The target is a Metallopeptidase family protein from Chloroflexota, possibly one domain of it: MRKALFEELVREAVADIPEDFRQIMHNVDVHVRRMPTQRQLKKISLSPGQVLLGLYEGIPLTNRENYGMVLPDVVTLFQLPIEQICSTEDEVKKTIQATVIHEVAHFFGITDVELEAWGVA
The starting binder is an antibody Fv, with heavy chain HC and light chain LC, each numbered sequentially: VH: EVQLVQSGAEVKKPGSSVKVSCKASGGILKKLMVSWVRQAPGQGLEWMGGYDPVYFKANYAQKFQGRVTITADESTSTAYMELSSLRSEDTAVYYCARPPDPSDSSSVFNIGGFDYWGQGTLVTVSS VL: DIQMTQSPSSLSASVGDRVTITCRASQSVKNNLNWYQQKPGKAPKLLIYDASSLQSGVPSRFSGSGSGTDFTLTISSLQPEDFATYYCQQTGSLPVTFGQGTKLEIK

Predicted structure:
């Protein structure tokens, strides 16, 4: 699908995330890229037969040079992988949502059991 | 509901080839996201190969390398497995299978897990 | 290739028993381990994915645990319909490999 349509599905999927979880994400931007880079694939030690759908990346700052300025953390969604494993736009949207939730949860140390209790898994 | 419907049983002679089809009904077969698993009579499950639609790469178990070819026709939602140079040891039920719904997984999706299976195709190799 | 070894190869148990089947990988597969149930004449059925996640429609008496190289499938209270052969499968490395199977007989 066109990138603009995919980004619309991303906005819809994120908006449908339950409020309690979305509050955790207040300083998190969601970006779209077509594919992960080879550096990203090597960094996470992805094996053959495994497909990366999204990646959470924190952007560290030092207080010395950027007083009062904070860069958001980023969840990057990989459009081609997601499209190629999904059959419908609804499946794409649901996969986007699940990917964002699990990447954010993993970064903050939230378990799958805790996600289920929050109604997001 | 997605169903995987395979071609019928075949009887083959040693040295010949067989081509088994697997058609997705009621759904969409995305980019050869189908793997092939066989089971000899009274034996366990053996993965033969599968296709990674993201990297456009077929992966085969080394035991079958050079003898197996996995293809698909997206226009007909049909996957194929062709096994050549058949031997009596290739007598087995051949299954096609595909992964679970991606929305149920984490941000890493394993193409090699299988929630949907075809009914199986018995291939008998005898002289 | 990663070798998957199941224990036991077969077992008999009574209805209501707690049954445990183990699977050992020759190398770490992290949590990339699935469990399947297969009844005679039928295709395998996915029970557990990613080591511990219960597949939709699978009774809650089935559970999975473990990570790395050692994994366990547990049936908390065995039912007559649980007569089957059980397979573990690793998906963390290609080629995908299955354990040799565990035949569960119910008395």
């Amino acid at each position: 699908m066109r990138k603009a349509l995919f980004e619309e599905l991303v906005r819809e999927a994120v908006a449908d995330i339950p409020e309690d979880f979305r509050q955790i994400m207040h300083n998190v931007d969601v970006h779209v890229r077509r594919m992960p880079t080879q550096r990203q694939l090597k960094k996470i030690s992805l094996s053959p037969g495994q497909v990366l759908l999204g990646l959470y990346e924190g952007i560290p700052l030092t207080n010395r040079e950027n007083y009062g300025m904070v860069l958001p953390d980023v969840v990057t969604l990989f459009q081609l992988p997601i499209e190629q494993i999904c059959s419908t736009e609804d499946e794409v949207k649901k996969t986007i949502q699940a990917t964002v939730i699990h990447e954010v949860a993993h970064f903050f140390g939230i378990t799958d059991v805790e996600l289920e209790a929050w109604g997001v898994a | 509901e997605v169903q995987l419907v395979q071609s019928g049983a075949e009887v083959k002679k040693p040295g010949s080839s067989v081509k088994v089809s697997c058609k997705a009904s009621g759904g969409i077969l995305k980019k050869l996201m189908v793997s092939w698993v066989r089971q000899a009579p009274g034996q366990g499950l053996e993965w033969m190969g599968g296709y990674d639609p993201v990297y456009f790469k077929a992966n085969y178990a080394q035991k079958f390398q050079g003898r197996v070819t996995i293809t698909a026709d997206e226009s007909t939602s049909t996957a194929y497995m062709e096994l050549s140079s058949l031997r009596s040891e290739d007598t087995a039920v051949y299954y096609c299978a595909r992964p679970p719904d991606p929305s149920d997984s984490s941000s890493v999706f394993n193409i090699g897990g299988f929630d949907y299976w075809g009914q199986g195709t018995l291939v008998t190799v005898s002289s | 290739d990663i070798q998957m070894t199941q224990s036991p190869s077969s077992l008999s148990a009574s209805v209501g028993d707690r049954v445990t089947i183990t699977c050992r990988a020759s190398q770490s597969v992290k949590n990339n381990l699935n469990w399947y149930q297969q009844k005679p004449g039928k295709a395998p059925k996915l029970l557990i994915y990613d080591a511990s996640s219960l597949q939709s429609g699978v009774p809650s008496r089935f559970s999975g645990s473990g990570s790395g190289t050692d994994f366990t499938l547990t049936i908390s209270s065995l039912q007559p319909e649980d007569f089957a052969t059980y397979y573990c499968q690793q998906t963390g490395s290609l080629p995908v490999t299955f354990g040799q199977g565990t035949k569960l007989e119910i008395k």
Every structure and every binding outcome I describe comes from a structure prediction model; none of it has been measured.

The first mutant carries one replacement, HC F109→M, in CDR-H3. With it assessed, the binder is predicted to fall far behind the working design, which stays as it was. F109 sits against the target's L53 and I85, while its backbone pairs with the backbone of the target's V51. With M109, the model no longer places the binder with confidence, so there are no new contacts to trust. My inference is that a flexible, ringless side chain fills this nonpolar spot less well than phenylalanine does.

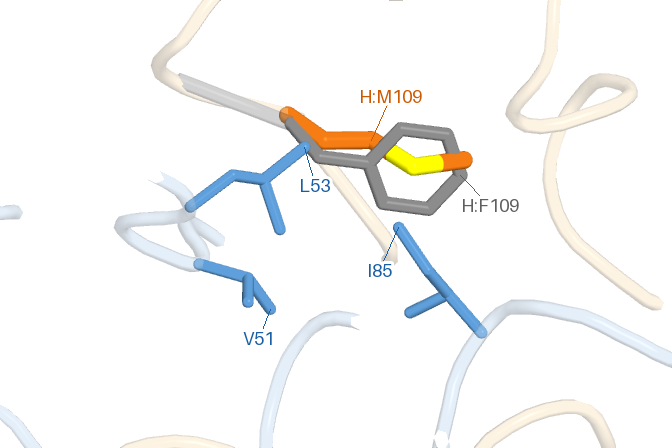
HC F109→M in close-up, with the old side chain in gray, the new one in orange, and the target's V51, L53 and I85 in blue. In every panel, a dashed line is a polar contact in that particular model; only those that persist from model to model count as bonds in the text.

The second mutant has two replacements, HC K31→E in CDR-H1 and HC V54→I in CDR-H2. In this variant the interaction with the target is predicted to be greatly weakened, and neither change is kept. In the working design, K31 lies along the target's Q84, and V54 covers the target's V51 and P81. The mutant's placement is too uncertain to read. K31→E reverses a charge, and V54→I adds bulk; either could hurt, and this pair can't tell us which one does.

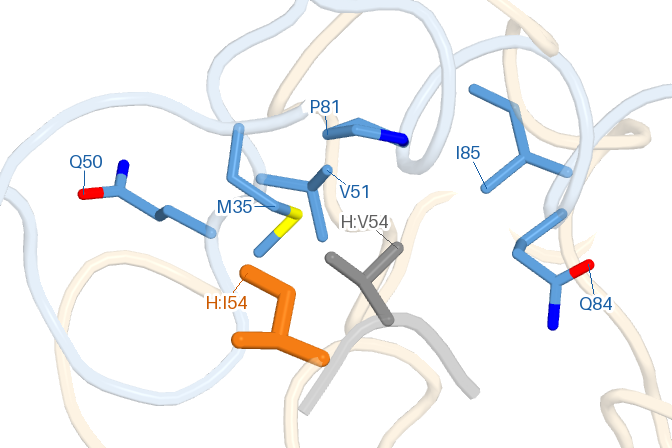
HC V54→I, with the variant laid onto the earlier design's pose, beside the target's M35, Q50, V51, P81, Q84 and I85.

Now position 31 again, on its own: HC K31→Y. Once this replacement is introduced, the binder becomes a tighter one by prediction, and Y31 joins the working design. The explanation is thin. K31 rested on the target's Q84, whereas Y31 shows no lasting contact with the target in this model. So the contacts don't account for the gain. What we can say is that the positive charge doesn't seem to be needed here.

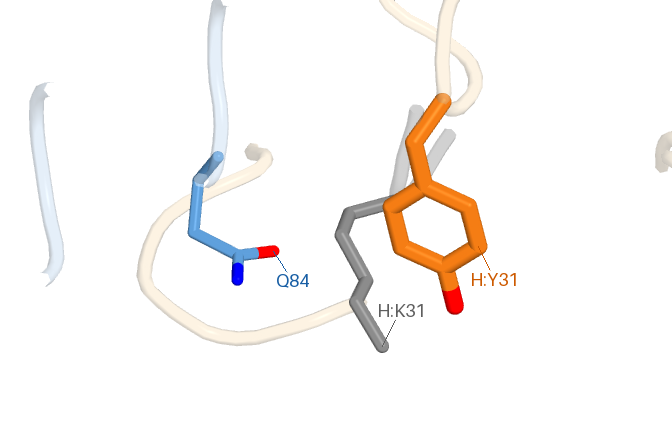
HC K31→Y in close-up, with the target's Q84.

The next mutant makes three replacements, all in CDR-H3: HC S105→V, HC F109→Y and HC I111→L. Relative to the working design, it is predicted to bind better, so all three are carried forward. Y109 keeps everything F109 had: the backbone pairing with the target's V51 and the packing on L53 and I85. L111 keeps its backbone bond to the target's G49 and its packing there, and now reaches V51 too. V105, where serine had no steady partner, lightly meets the target's H102. Away from the edits, HC I28 now rests on the target's S87. The added nonpolar contact at 111 may help, but the three changes came together, so none can claim the credit.

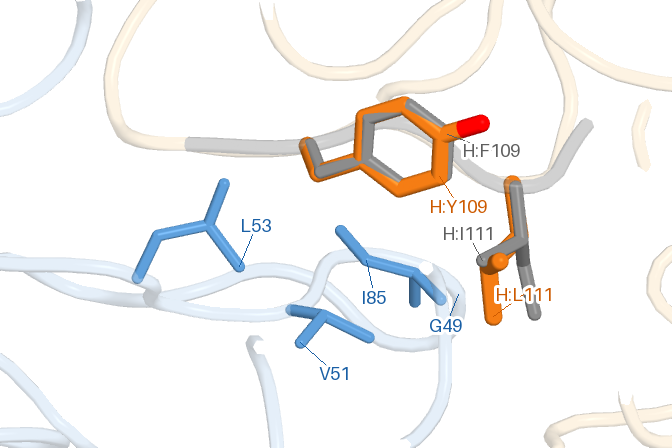
HC F109→Y and HC I111→L in close-up, with the target's G49, V51, L53 and I85.

We stay in CDR-H3 for HC Y109→L and HC G112→S. Due to this pair, the interaction is predicted to be badly undermined, and the working design keeps Y109 and G112. Before the change, Y109 has its backbone pairing with the target's V51 and its side chain against L53 and I85, while G112 only grazes the target's G49. Afterwards the model can't settle on a placement. Leucine is nonpolar but has no ring, as with methionine earlier, and that may be the trouble. Still, G112→S came along with it, so the blame isn't proven.

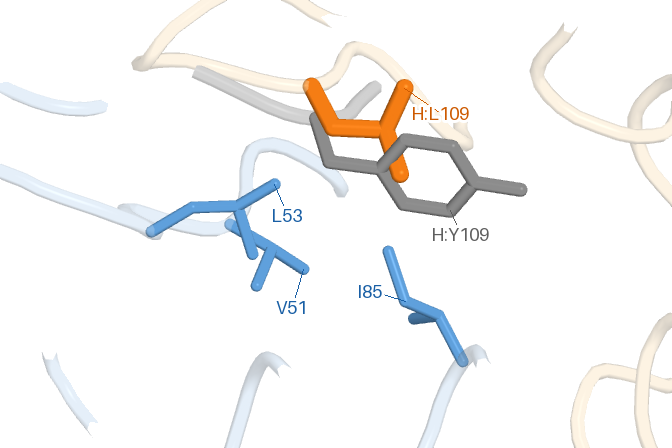
HC Y109→L in close-up, with the target's V51, L53 and I85.

The next mutant spreads its replacements over three loops: HC L29→F in CDR-H1, HC S106→G in CDR-H3 and LC G92→Y in CDR-L3. Assessed together, they leave the binder far behind the working design by prediction, and all three are dropped. L29 had no steady contact with the target, and S106 had only a light one with L53 and H102. LC G92 did more, with its backbone hydrogen-bonding to the target's S47. The new placement is again unreliable, so the contacts can't say which replacement does the damage.

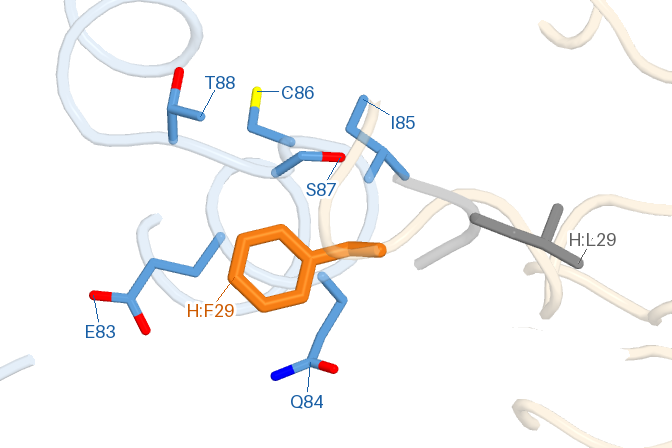
HC L29→F, with the variant laid onto the earlier design's pose, beside the target's E83, Q84, I85, C86, S87 and T88.

Next comes a small step in CDR-H2, HC D52→E. In this variant the interaction with the target is predicted to be much weaker, and D52 stays. D52 makes only a slight contact with the target's V51; E52 makes equally slight ones with P48 and G49. The charge is the same and the side chain is a little longer, so length is the only obvious suspect. Contacts this faint don't really explain so large a loss.

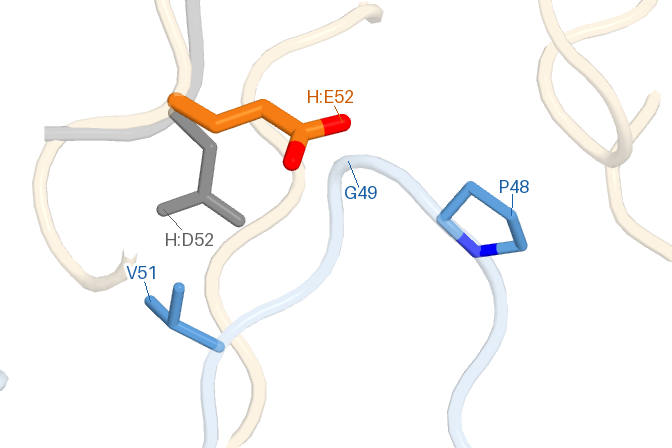
HC D52→E in close-up, with the target's P48, G49 and V51.

Now LC G92→Y by itself. Once it is introduced, the binder becomes a far weaker one by prediction, and G92 remains. This one is instructive, because the new residue makes plenty of contact. Y92 packs on the target's S47 and P48, and its backbone pairs with that of G49, where G92 had a single backbone bond to S47. HC P53, HC F56 and LC S93 also pick up contacts, with the target's V51, L80 and P48 in turn. But HC I28 loses its backbone bond to S87, and HC V54 lets go of M35 and P81. A plausible reading is that a bulky side chain in place of glycine shifts the binder, at the heavy chain's expense.

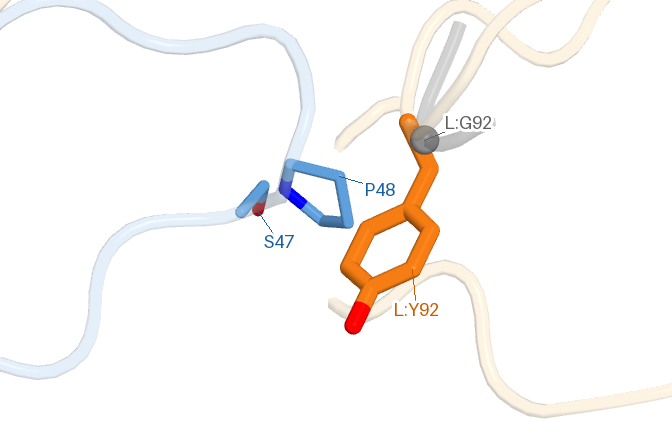
LC G92→Y, with the old binder laid onto the new pose, beside the target's S47 and P48.

Over to CDR-L1, and LC N32→L. Relative to the working design, this mutant is predicted to bind worse, so N32 is retained. N32 hydrogen-bonds to the target's Q50; L32 merely packs against it. Leucine's side chain can't form hydrogen bonds, which likely makes it a poorer partner for a polar glutamine. Elsewhere, HC K30 gains a hydrogen bond to the backbone of the target's E83, while LC G92 loses its backbone bond to S47.

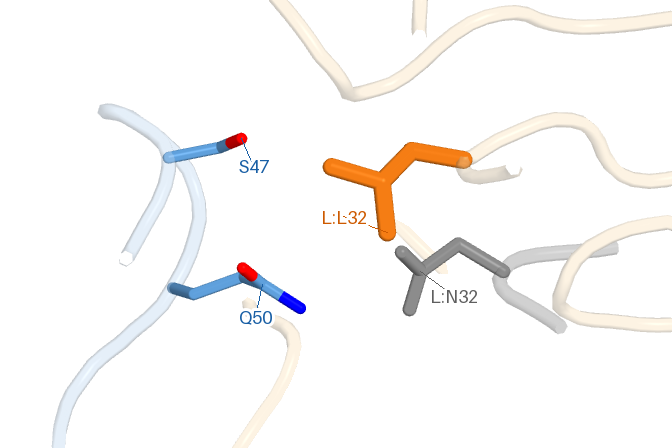
LC N32→L in close-up, with the target's S47 and Q50.

Back to CDR-H2 for HC V54→I alone. Due to this replacement, the interaction is predicted to be undermined, and V54 stays. Valine touches the target's M35, V51 and P81; isoleucine keeps V51 and P81 but loses M35. HC Y55 also leaves M35, HC I28 leaves S87, and the LC G92 backbone bond to S47 disappears. The likely reason is size: one extra carbon seems to be more than this spot takes comfortably. The predicted loss is smaller than when K31→E came along, though that pair was tried on an earlier design.

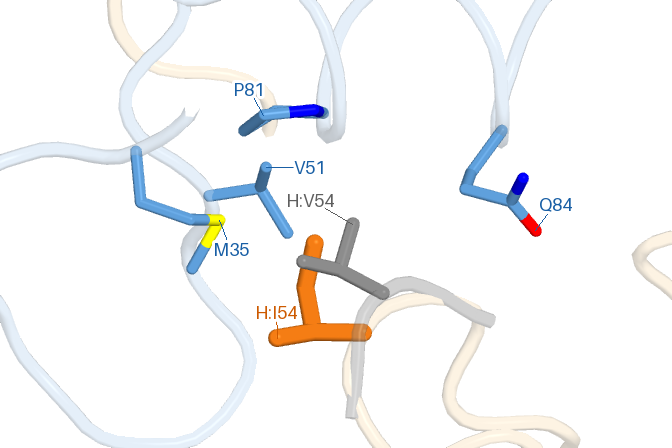
HC V54→I in close-up, with the target's M35, V51, P81 and Q84.

The next mutant pairs two neighbors in CDR-H3, HC Y109→W and HC N110→Q. Assessed together, they make a binder predicted to do far worse than the working design, and neither is kept. Y109 holds its usual place at the target's V51, L53 and I85, while N110 lightly meets G49 and Q50. The model then loses its confident placement. Tryptophan has the aromatic character but is larger than tyrosine, so it may be too big here. N110→Q could share the blame.

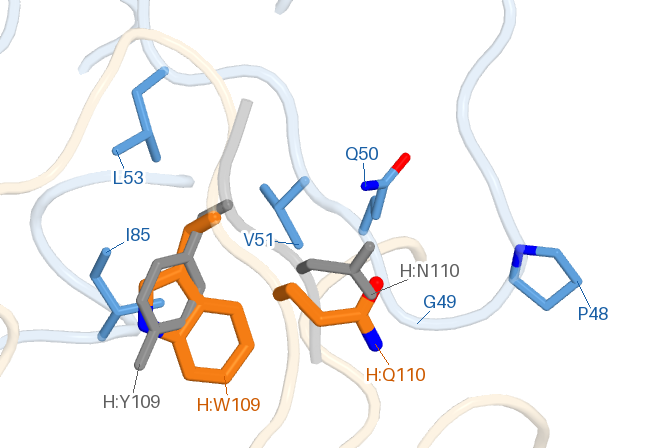
HC Y109→W and HC N110→Q in close-up, with the target's P48, G49, Q50, V51, L53 and I85.

Another CDR-H3 pair follows, HC S106→G and HC G112→F. In this variant the interaction with the target is predicted to be strengthened, and both replacements enter the working design. G106 makes the same light contacts with the target's L53 and H102 as serine did. F112 packs on the target's G49, where glycine only brushed it. HC I28 loses its packing on S87, and LC G92 its backbone bond to S47, so there is a cost. The larger nonpolar surface at 112 is a reasonable explanation, but the two changes weren't separated.

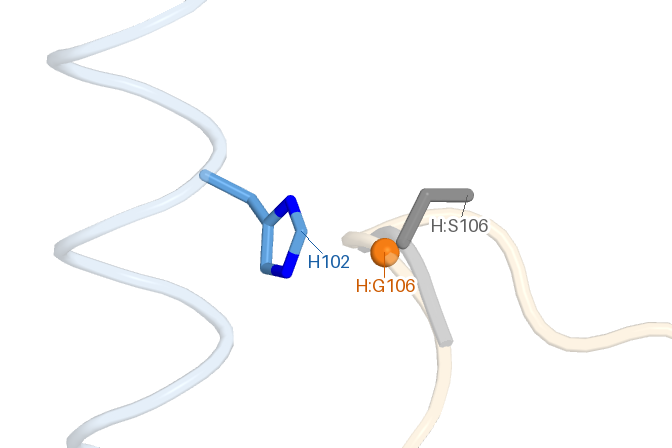
HC S106→G in close-up, with the target's H102.

Three loops change in the next mutant: HC I28→V in CDR-H1, HC V54→G in CDR-H2 and LC N32→K in CDR-L1. Once they are introduced, the binder becomes a weaker one by prediction, and all three are set aside. V28 does pack on the target's S87, which I28 only grazed. G54, however, has no steady contact, where valine covered M35, V51 and P81. K32 packs on the target's S47 and Q50 but gives up N32's hydrogen bonds to both. HC P53 and HC N110 gain contacts with V51 and Q50, while P53 leaves Q84, Y55 leaves M35 and L111 leaves V51. Glycine's missing side chain is a likely contributor, not a proven cause.

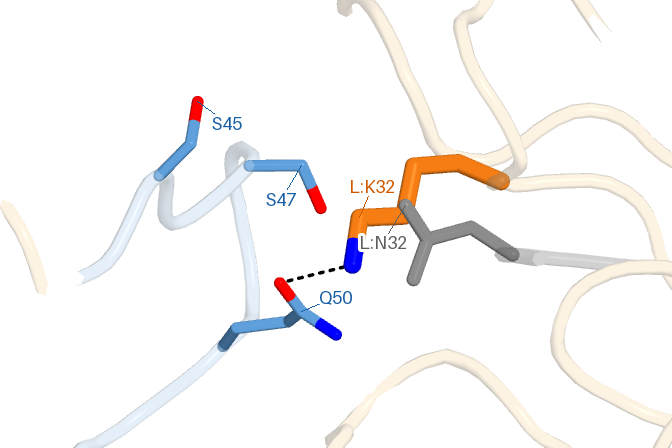
LC N32→K in close-up, with the target's S45, S47 and Q50.

The last mutant combines HC F56→R in CDR-H2 with HC Y109→E in CDR-H3. Relative to the working design, it is predicted to bind far worse, and neither replacement is kept. R56 only skims the target's Q84, on which F56 had packed. E109 keeps the backbone pairing with V51 and the contact with I85 but loses L53. LC K30 also loses its hydrogen bond to the backbone of S45. A negative charge facing nonpolar L53 and I85 is a likely problem, though F56→R may add to it.

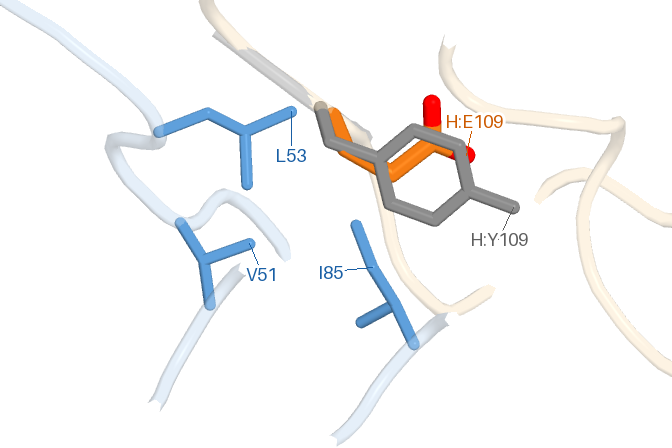
HC Y109→E in close-up, with the target's V51, L53 and I85.

So the overall best is the mutant with HC S106→G and HC G112→F, built on the earlier gains. It is predicted to bind far better than the starting binder, in a confidently modelled complex: VH: EVQLVQSGAEVKKPGSSVKVSCKASGGILKYLMVSWVRQAPGQGLEWMGGYDPVYFKANYAQKFQGRVTITADESTSTAYMELSSLRSEDTAVYYCARPPDPSDVGSVYNLFGFDYWGQGTLVTVSS VL: DIQMTQSPSSLSASVGDRVTITCRASQSVKNNLNWYQQKPGKAPKLLIYDASSLQSGVPSRFSGSGSGTDFTLTISSLQPEDFATYYCQQTGSLPVTFGQGTKLEIK

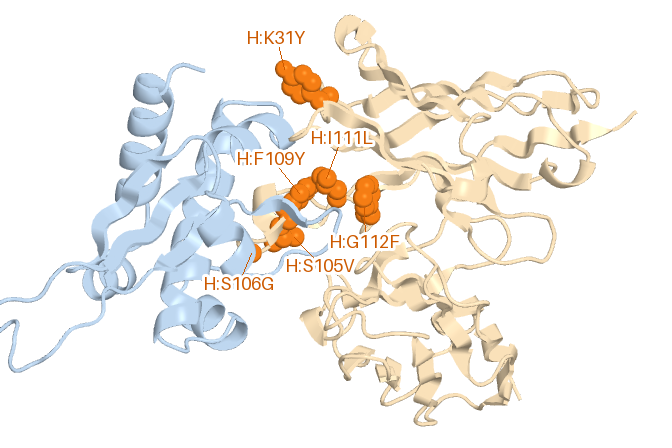
The whole final complex, with the target in pale blue, the binder in pale orange, and the side chains that differ from the start as orange spheres.

What does this target want, then? The predictions favor a CDR-H3 that runs along its G49, V51 and L53. At HC 109 they favor phenylalanine or tyrosine against L53 and I85. Methionine alone is predicted to fail there, as are leucine, tryptophan and glutamate in company. Around it, HC S107 bonds to L53 and E103, and P102 packs on I85 and T95, though neither was varied. Leucine at 111 and phenylalanine at 112 suit the nonpolar contacts near G49 and V51, with the caution that both arrived alongside other changes.

In CDR-H2, keep valine at 54, facing M35, V51 and P81: isoleucine is predicted to be worse, and glycine was in a mutant that lost ground. Keep aspartate at 52, even though its contacts don't say why. At 31, tyrosine is favored over lysine, and in the final model it does rest on Q84.

On the light chain, the predictions favor a small polar asparagine at 32, hydrogen-bonding to S47 and Q50, and glycine at 92. The broader lesson is to avoid bulk where the fit is close and charge where the target is nonpolar, and not to take more contacts as proof of better binding.